Engineer: The target is a phage tail assembly chaperone-like domain-containing protein from Sinirhodobacter populi: MIRASIYDANGAIIAVGLYPNAETLALNVPAGGGWIEGHVNPNSVYVADGNVVVRPDRPTACHVWDWSALTWVEDAGATASVWSALRAERDRRLDASDKYTAPDYPQTDEQRIARLAYRQDLRDLPENTVDPCNPDWPELPSQ

The starting antibody Fv, numbered sequentially along each chain, is: VH: EVQLVESGGGLVQPGGSLRLSCAASGFTFSRKAMSWVRQAPGKGLEWVSVIGKNGRTKYADSVKGRFTISRHNSKNTLYLQMNSLRAEDTAVYYCARGGRSLSVWGQGTTVTVSS VL: DIVMTQSPSFLSASVGDRVTITCRASQGISSIYLAWYQQKPGKAPKLLIYAADKLESGVPSRFSGSGSGTEFTLTISSLQPEDFATYYCQQDLNPAPLTFGQGTKLEIK

The two are predicted to dock like this:
Amino acid sequence: MIRASIYDANGAIIAVGLYPNAETLALNVPAGGGWIEGHVNPNSVYVADGNVVVRPDRPTACHVWDWSALTWVEDAGATASVWSALRAERDRRLDASDKYTAPDYPQTDEQRIARLAYRQDLRDLPENTVDPCNPDWPELPSQ
Amino acid sequence: EVQLVESGGGLVQPGGSLRLSCAASGFTFSRKAMSWVRQAPGKGLEWVSVIGKNGRTKYADSVKGRFTISRHNSKNTLYLQMNSLRAEDTAVYYCARGGRSLSVWGQGTTVTVSS
Amino acid sequence: DIVMTQSPSFLSASVGDRVTITCRASQGISSIYLAWYQQKPGKAPKLLIYAADKLESGVPSRFSGSGSGTEFTLTISSLQPEDFATYYCQQDLNPAPLTFGQGTKLEIK
């Protein structure tokens, strides 16, 4: 029995398993692909020139692995998920600062102005963010 | 009272350079994303570039490597440095407030690239 | 890139008519990044509608927007003489470049 990891023409691991012999194993290899002895994690490596290479770190949550380029690329779907998370966190911060909008909340005029500006920056954050994986969160004014 | 006023347009030869300026007033400039959009004579609108409040930038492929967007927040001014100008860069250039929905527009400045 | 295709490219209508302009995206886009602009001859564009269906402050209520996915519409419920203009749709689905439709020129009979 041979413990093997099979890769395709792009270097992606497509199967990890046990094979009776090299002849049987070779029948499972796609055109342009190959195999290596042992089991590897398909999600953490690629194969180049017959060698297992560990992928570089994902640059941001907006990136996905591109098998044709063998690198991380920006992806519309991943970016959409990051936008959703950004809006959810922005809404949590608005909720946490709702108290500063009460007419009877004990604060100075200067504090009130700064806190309302902070809340407006939160409301505007999606409009003013170019890259959602690098947002410039407004800071809550100090007391 | 929100206003954007572009300047710096003119006639320039191919391969030349220009720097456009956009003076902003009536709002907190440092808190807003800012964009450049252009319109060639008789044509539609074409987005050029955007700069976020944190200085992140994005460019249309047609200008990438030749144009540089920048901002000077204490002067309330947006800039577009245009290098290696081509005839197809001939347009009215608008600055606009926003990165997604362009809520306020200037009246534009005309750039003509011609021998 | 996301191609925005408007229809019709040119429209002639009478005062009081209901006018509909359609914008089709080459792939699905989030409606929160769809906007409509009006541009009168010799003037800068003006934002009319943002987030597909939200009216910008100061824009007359005869303007409305709708749609989702790949198809969006701008409607003028009762056309006025001052509505003579070119109309553009616009999307910004990050990381794709921001793009405008080719425009719809509206002439008043």

Analyst: All structures and outcomes here are computed, and none has been checked by experiment.

Engineer: What does HC G99A do in CDR-H3?

Analyst: It is predicted to stabilize the complex. HC Ala99 keeps glycine's hydrogen bonding to the target's Glu127 and adds a backbone-to-backbone bond there. Alanine is less flexible, so it may steady the loop. This mutant becomes the current lead.

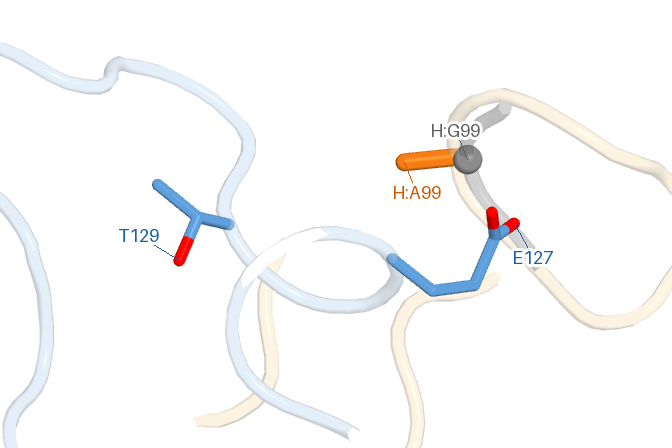
HC G99A near target Glu127 and Thr129, with the old side chain gray, the new one orange and target residues blue. In every panel, a dashed line is a polar contact in that particular model; the text follows the consensus of the predictions, so the two can differ.

Engineer: And HC R100E, next door?

Analyst: That is computed to be strongly unfavorable. HC Arg100 lies against the target's Trp83 and Glu127 and hydrogen-bonds to the backbone of Pro126 and Thr129. With glutamate, no reliable binding arrangement emerges. It cannot donate those bonds and probably repels Glu127.

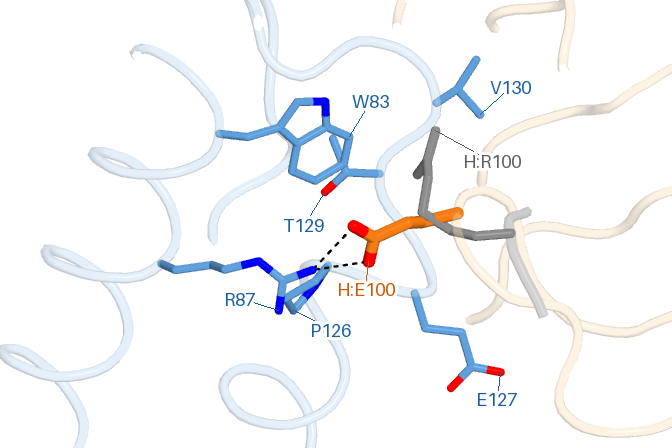
HC R100E with target Trp83, Pro126, Glu127 and Thr129.

Engineer: What about HC R31D/G98L?

Analyst: The pair is predicted to destabilize the complex severely, leaving its geometry uncertain. In the current lead, HC Arg31 of CDR-H1 forms a salt bridge with the target's Asp121, while HC Gly98 grazes Glu127. Charge repulsion or crowding by leucine could be responsible.

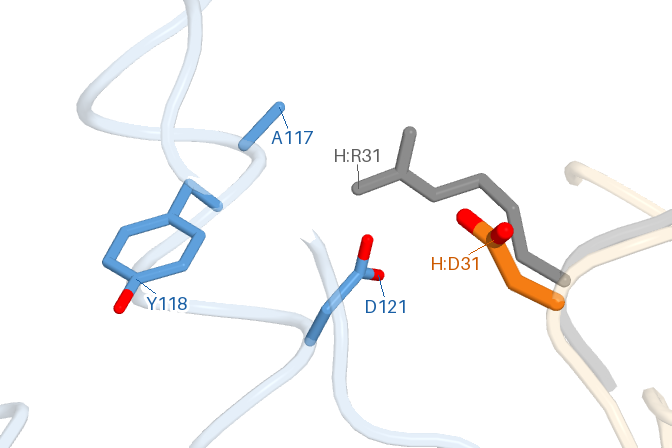
HC R31D laid onto the earlier design's pose, near target Ala117, Tyr118 and Asp121.

Engineer: How does HC K58Q/R100Y fare?

Analyst: It is computed to be highly unfavorable, with no dependable placement on the target. HC Lys58 in CDR-H2 only brushes the target's Val130, so I suspect the loss of HC Arg100, whose charge and hydrogen bonding tyrosine cannot reproduce. The pairing leaves that unproven.

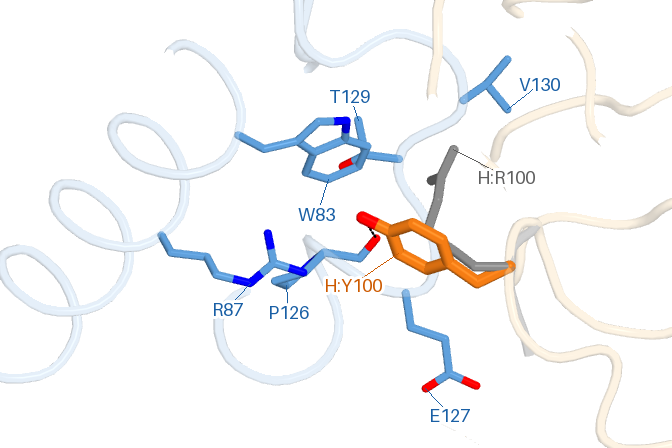
HC R100Y with target Trp83, Pro126, Glu127 and Thr129.

Engineer: Does HC K32Y in CDR-H1 change anything?

Analyst: Predicted stability stays about the same. HC Lys32's salt bridge to the target's Asp124 gives way to a faint tyrosine contact with Asn128, so the bridge seems dispensable. The current lead stays.

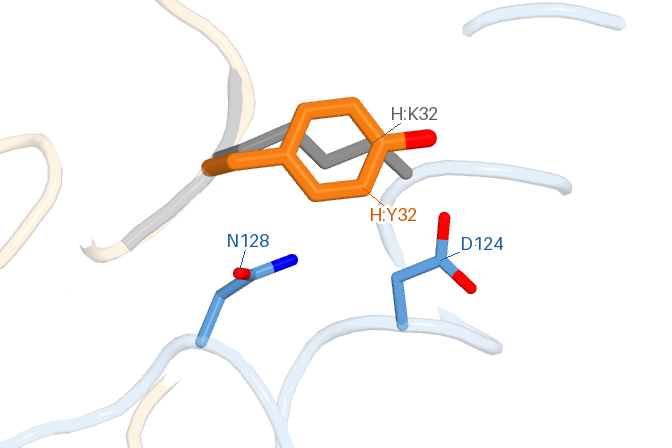
HC K32Y near target Asp124 and Asn128.

Engineer: What happens with HC N54K/S101N?

Analyst: Together they are computed to be favorable, and both carry forward. In CDR-H2, HC Lys54 still rests against the target's Asp136 but lacks asparagine's hydrogen bond. HC Asn101 loses serine's backbone hydrogen bond to the target's Glu127, and its CDR-H3 neighbors also lose contacts there. Positive charge near Asp136 may help, but the contacts don't explain the gain.

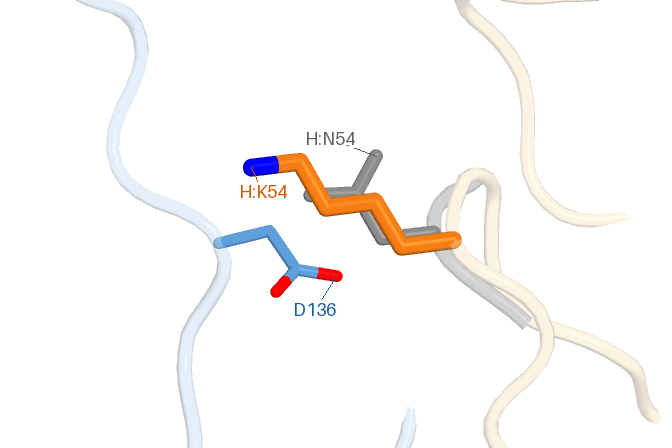
HC N54K beside target Asp136.

Engineer: And HC R31K/V50W/T57D/N101L?

Analyst: A large destabilization is predicted, and the binding arrangement becomes unclear. In the current lead, HC Arg31 pairs with the target's Asp121, HC Val50 sits against Val130, and HC Thr57 and Asn101 skim Val130 and Glu127, respectively. Tryptophan may be too bulky for valine's place, but no single mutation can be blamed.

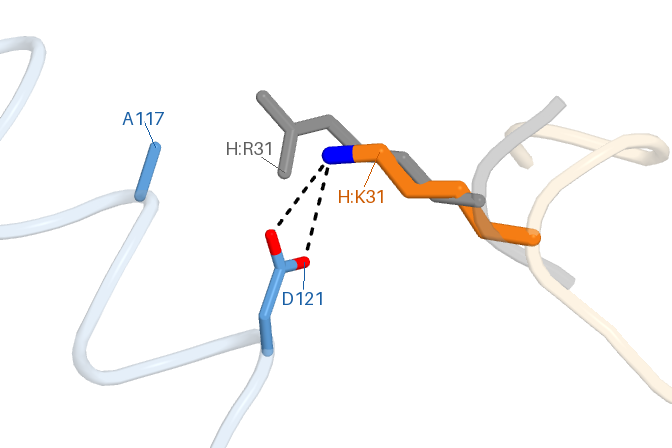
HC R31K near target Ala117 and Asp121.

Engineer: What does LC Y33F do in CDR-L1?

Analyst: It is computed to be neutral and is not kept. Either ring lies against the target's Trp83, which suggests the hydroxyl adds little.

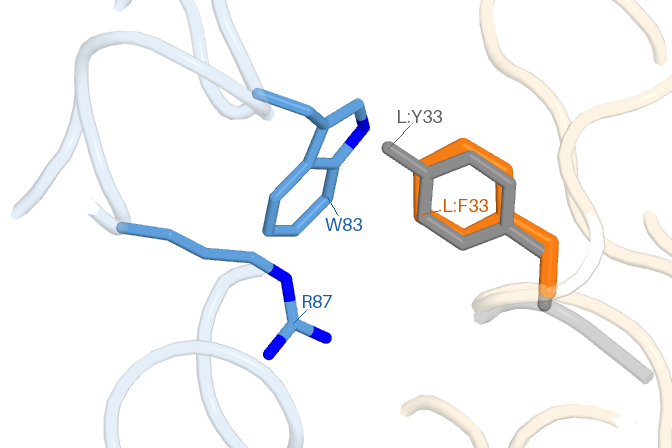
LC Y33F with target Trp83 and Arg87.

Engineer: Suppose it is paired, as LC Y33F/N94T?

Analyst: Again, little change in stability is predicted. LC Phe33 holds the contact with the target's Trp83. In CDR-L3, LC Asn94 hydrogen-bonds to the target's Val130 backbone and touches Pro132, whereas threonine leans on Thr79, apparently an even trade.

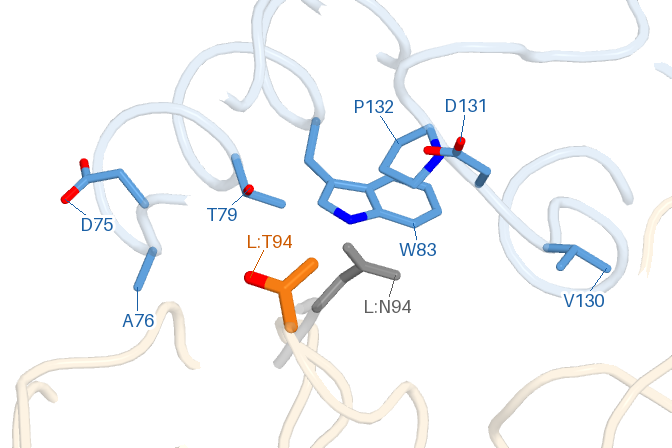
LC N94T among target Thr79, Trp83, Val130 and Pro132.

Engineer: How about HC K32H?

Analyst: The computed effect is negligible. Histidine gives up the salt bridge and only grazes the target's Asp124 and Asn128. New contacts may compensate, including backbone hydrogen bonds from HC Arg31 to Asn128 and from HC Asn101 to Glu127.

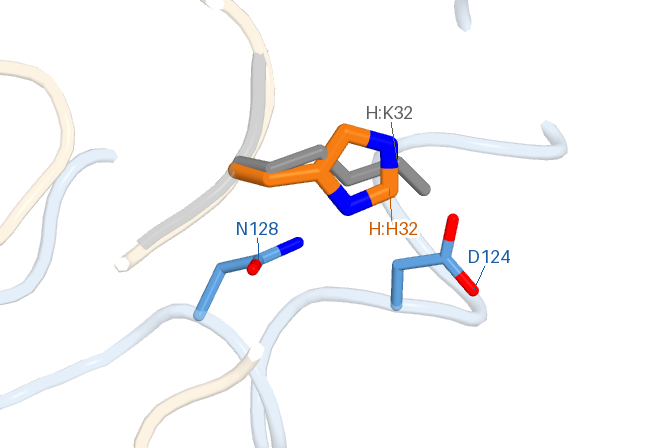
HC K32H near target Asp124 and Asn128.

Engineer: What comes of HC R100D with LC N94G?

Analyst: This mutant is predicted to destabilize the complex greatly. HC Asp100 loses arginine's contact with the target's Trp83 and its hydrogen bonds to the Pro126 and Thr129 backbone. LC Gly94 loses the bond to Val130 and makes only glancing contacts. Both may contribute, though R100E already shows that an acid at HC 100 can be enough.

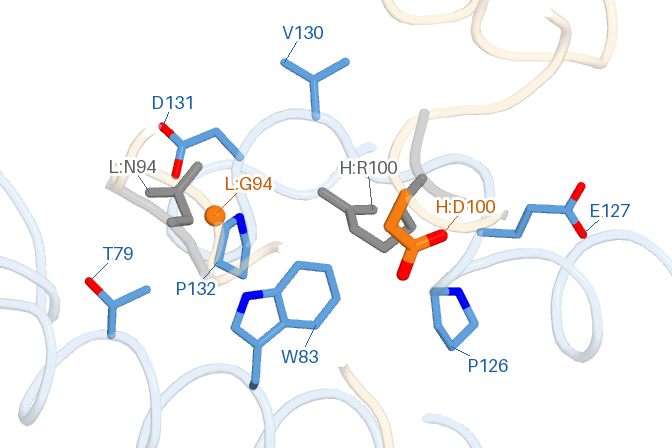
HC R100D and LC N94G with target Trp83, Pro126, Glu127, Val130 and Pro132.

Engineer: And HC K32T/N101K?

Analyst: The computed result is essentially unchanged. HC Thr32 drops the salt bridge to the target's Asp124. HC Lys101 lies against the target's Glu127 and makes a backbone hydrogen bond to it, where asparagine hardly reaches. Those changes may cancel, and the current lead stands.

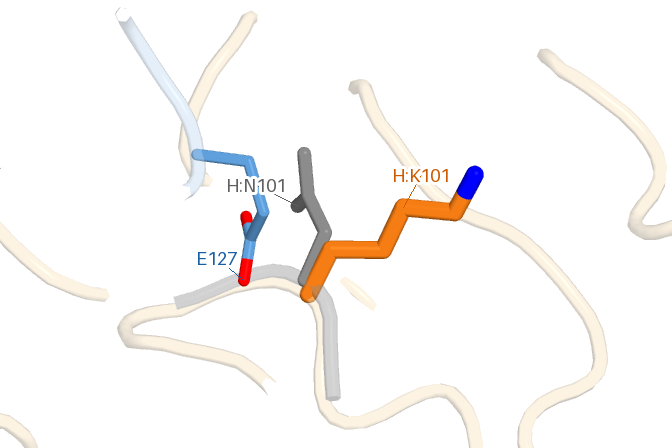
HC N101K beside target Glu127.

Engineer: What about LC I32E/Y33F/D92N/N94R?

Analyst: This set is predicted to stabilize the complex and becomes the current lead. LC Glu32 turns isoleucine's contact with the target's Arg87 into a salt bridge. LC Arg94 leaves Val130 and Pro132 to pair with the target's Glu74. LC Phe33 stays on Trp83, which LC Asn92 now brushes, whereas aspartate had no steady contact.

The binder also shifts: HC Lys53 pairs with the target's Asp121, and HC Lys54 and Arg56 hydrogen-bond to the backbone of Trp137 and Asn134, respectively. Better charge matching is plausible, but no individual mutation earns the credit.

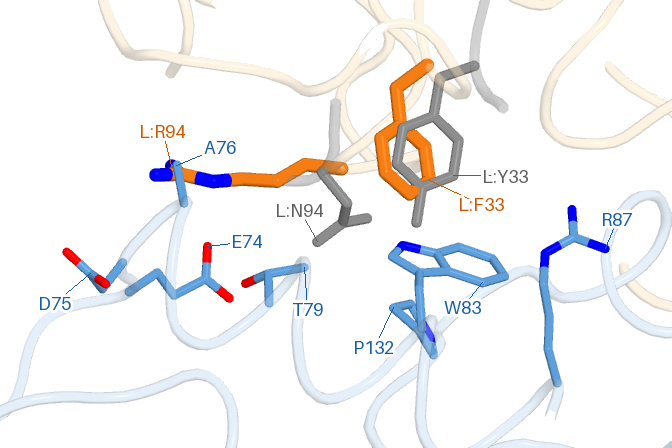
LC N94R and Y33F with target Glu74, Thr79, Trp83 and Arg87.

Engineer: Does shortening the acid with LC E32D matter?

Analyst: It is predicted to leave stability about level. Aspartate also forms the salt bridge with the target's Arg87, so either length seems to fit. Glutamate is retained.

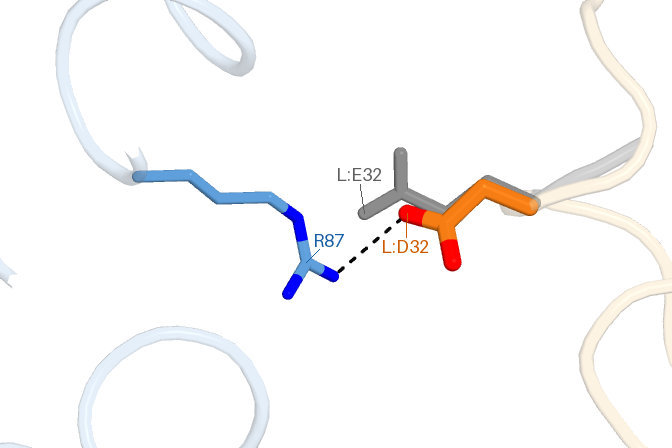
LC E32D beside target Arg87.

Engineer: And LC E32T/F33Y?

Analyst: That is computed to be roughly neutral. LC Thr32 loses the salt bridge and scarcely meets the target's Arg87, while LC Tyr33 keeps the Trp83 contact. The Arg87 bridge therefore seems unlikely to explain the earlier gain by itself.

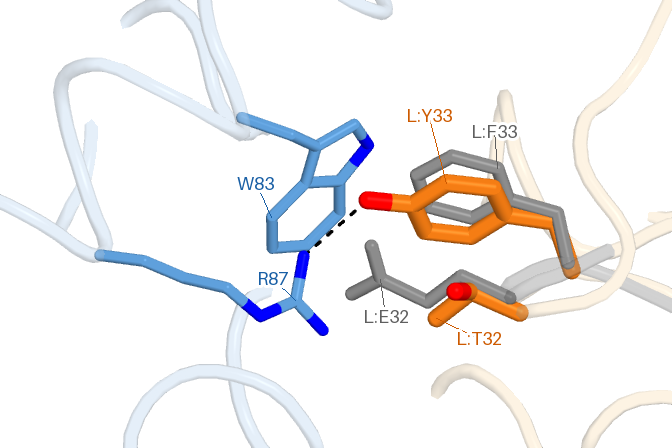
LC F33Y and E32T with target Trp83 and Arg87.

Engineer: Which design comes out best overall?

Analyst: The current lead, carrying HC N54K/G99A/S101N and LC I32E/Y33F/D92N/N94R. It is predicted to form a far more stable complex than the starting Fv, with a confidently modelled interface.

Its sequence is: VH: EVQLVESGGGLVQPGGSLRLSCAASGFTFSRKAMSWVRQAPGKGLEWVSVIGKKGRTKYADSVKGRFTISRHNSKNTLYLQMNSLRAEDTAVYYCARGARNLSVWGQGTTVTVSS VL: DIVMTQSPSFLSASVGDRVTITCRASQGISSEFLAWYQQKPGKAPKLLIYAADKLESGVPSRFSGSGSGTEFTLTISSLQPEDFATYYCQQNLRPAPLTFGQGTKLEIK

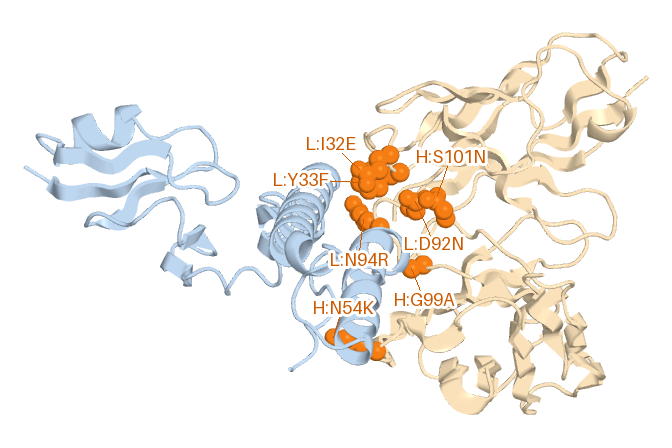
The whole final complex, with the target pale blue, the binder pale orange and side chains that differ from the start as orange spheres.

Engineer: So what does this target want from a binder?

Analyst: The predictions favor positive side chains facing its acidic surface. The clearest case is HC Arg100, which lies on the target's Trp83, hydrogen-bonds to the Pro126 backbone and pairs with Glu127. In the best design, HC Arg31 and Lys53 meet the target's Asp121, HC Lys54 and Arg56 meet Asp136, HC Lys58 meets Asp131, and LC Arg94 meets Glu74, though their separate contributions are unresolved.

They also favor alanine over glycine at HC 99, beside the target's Glu127, and accept either tyrosine or phenylalanine at LC 33 against Trp83. HC 32 and LC 32 tolerate losing their salt bridges. Avoid replacing HC Arg100, especially with an acid. Be cautious about changing HC Arg31 or adding bulk at HC 50 and 98, although that warning rests only on combined mutations.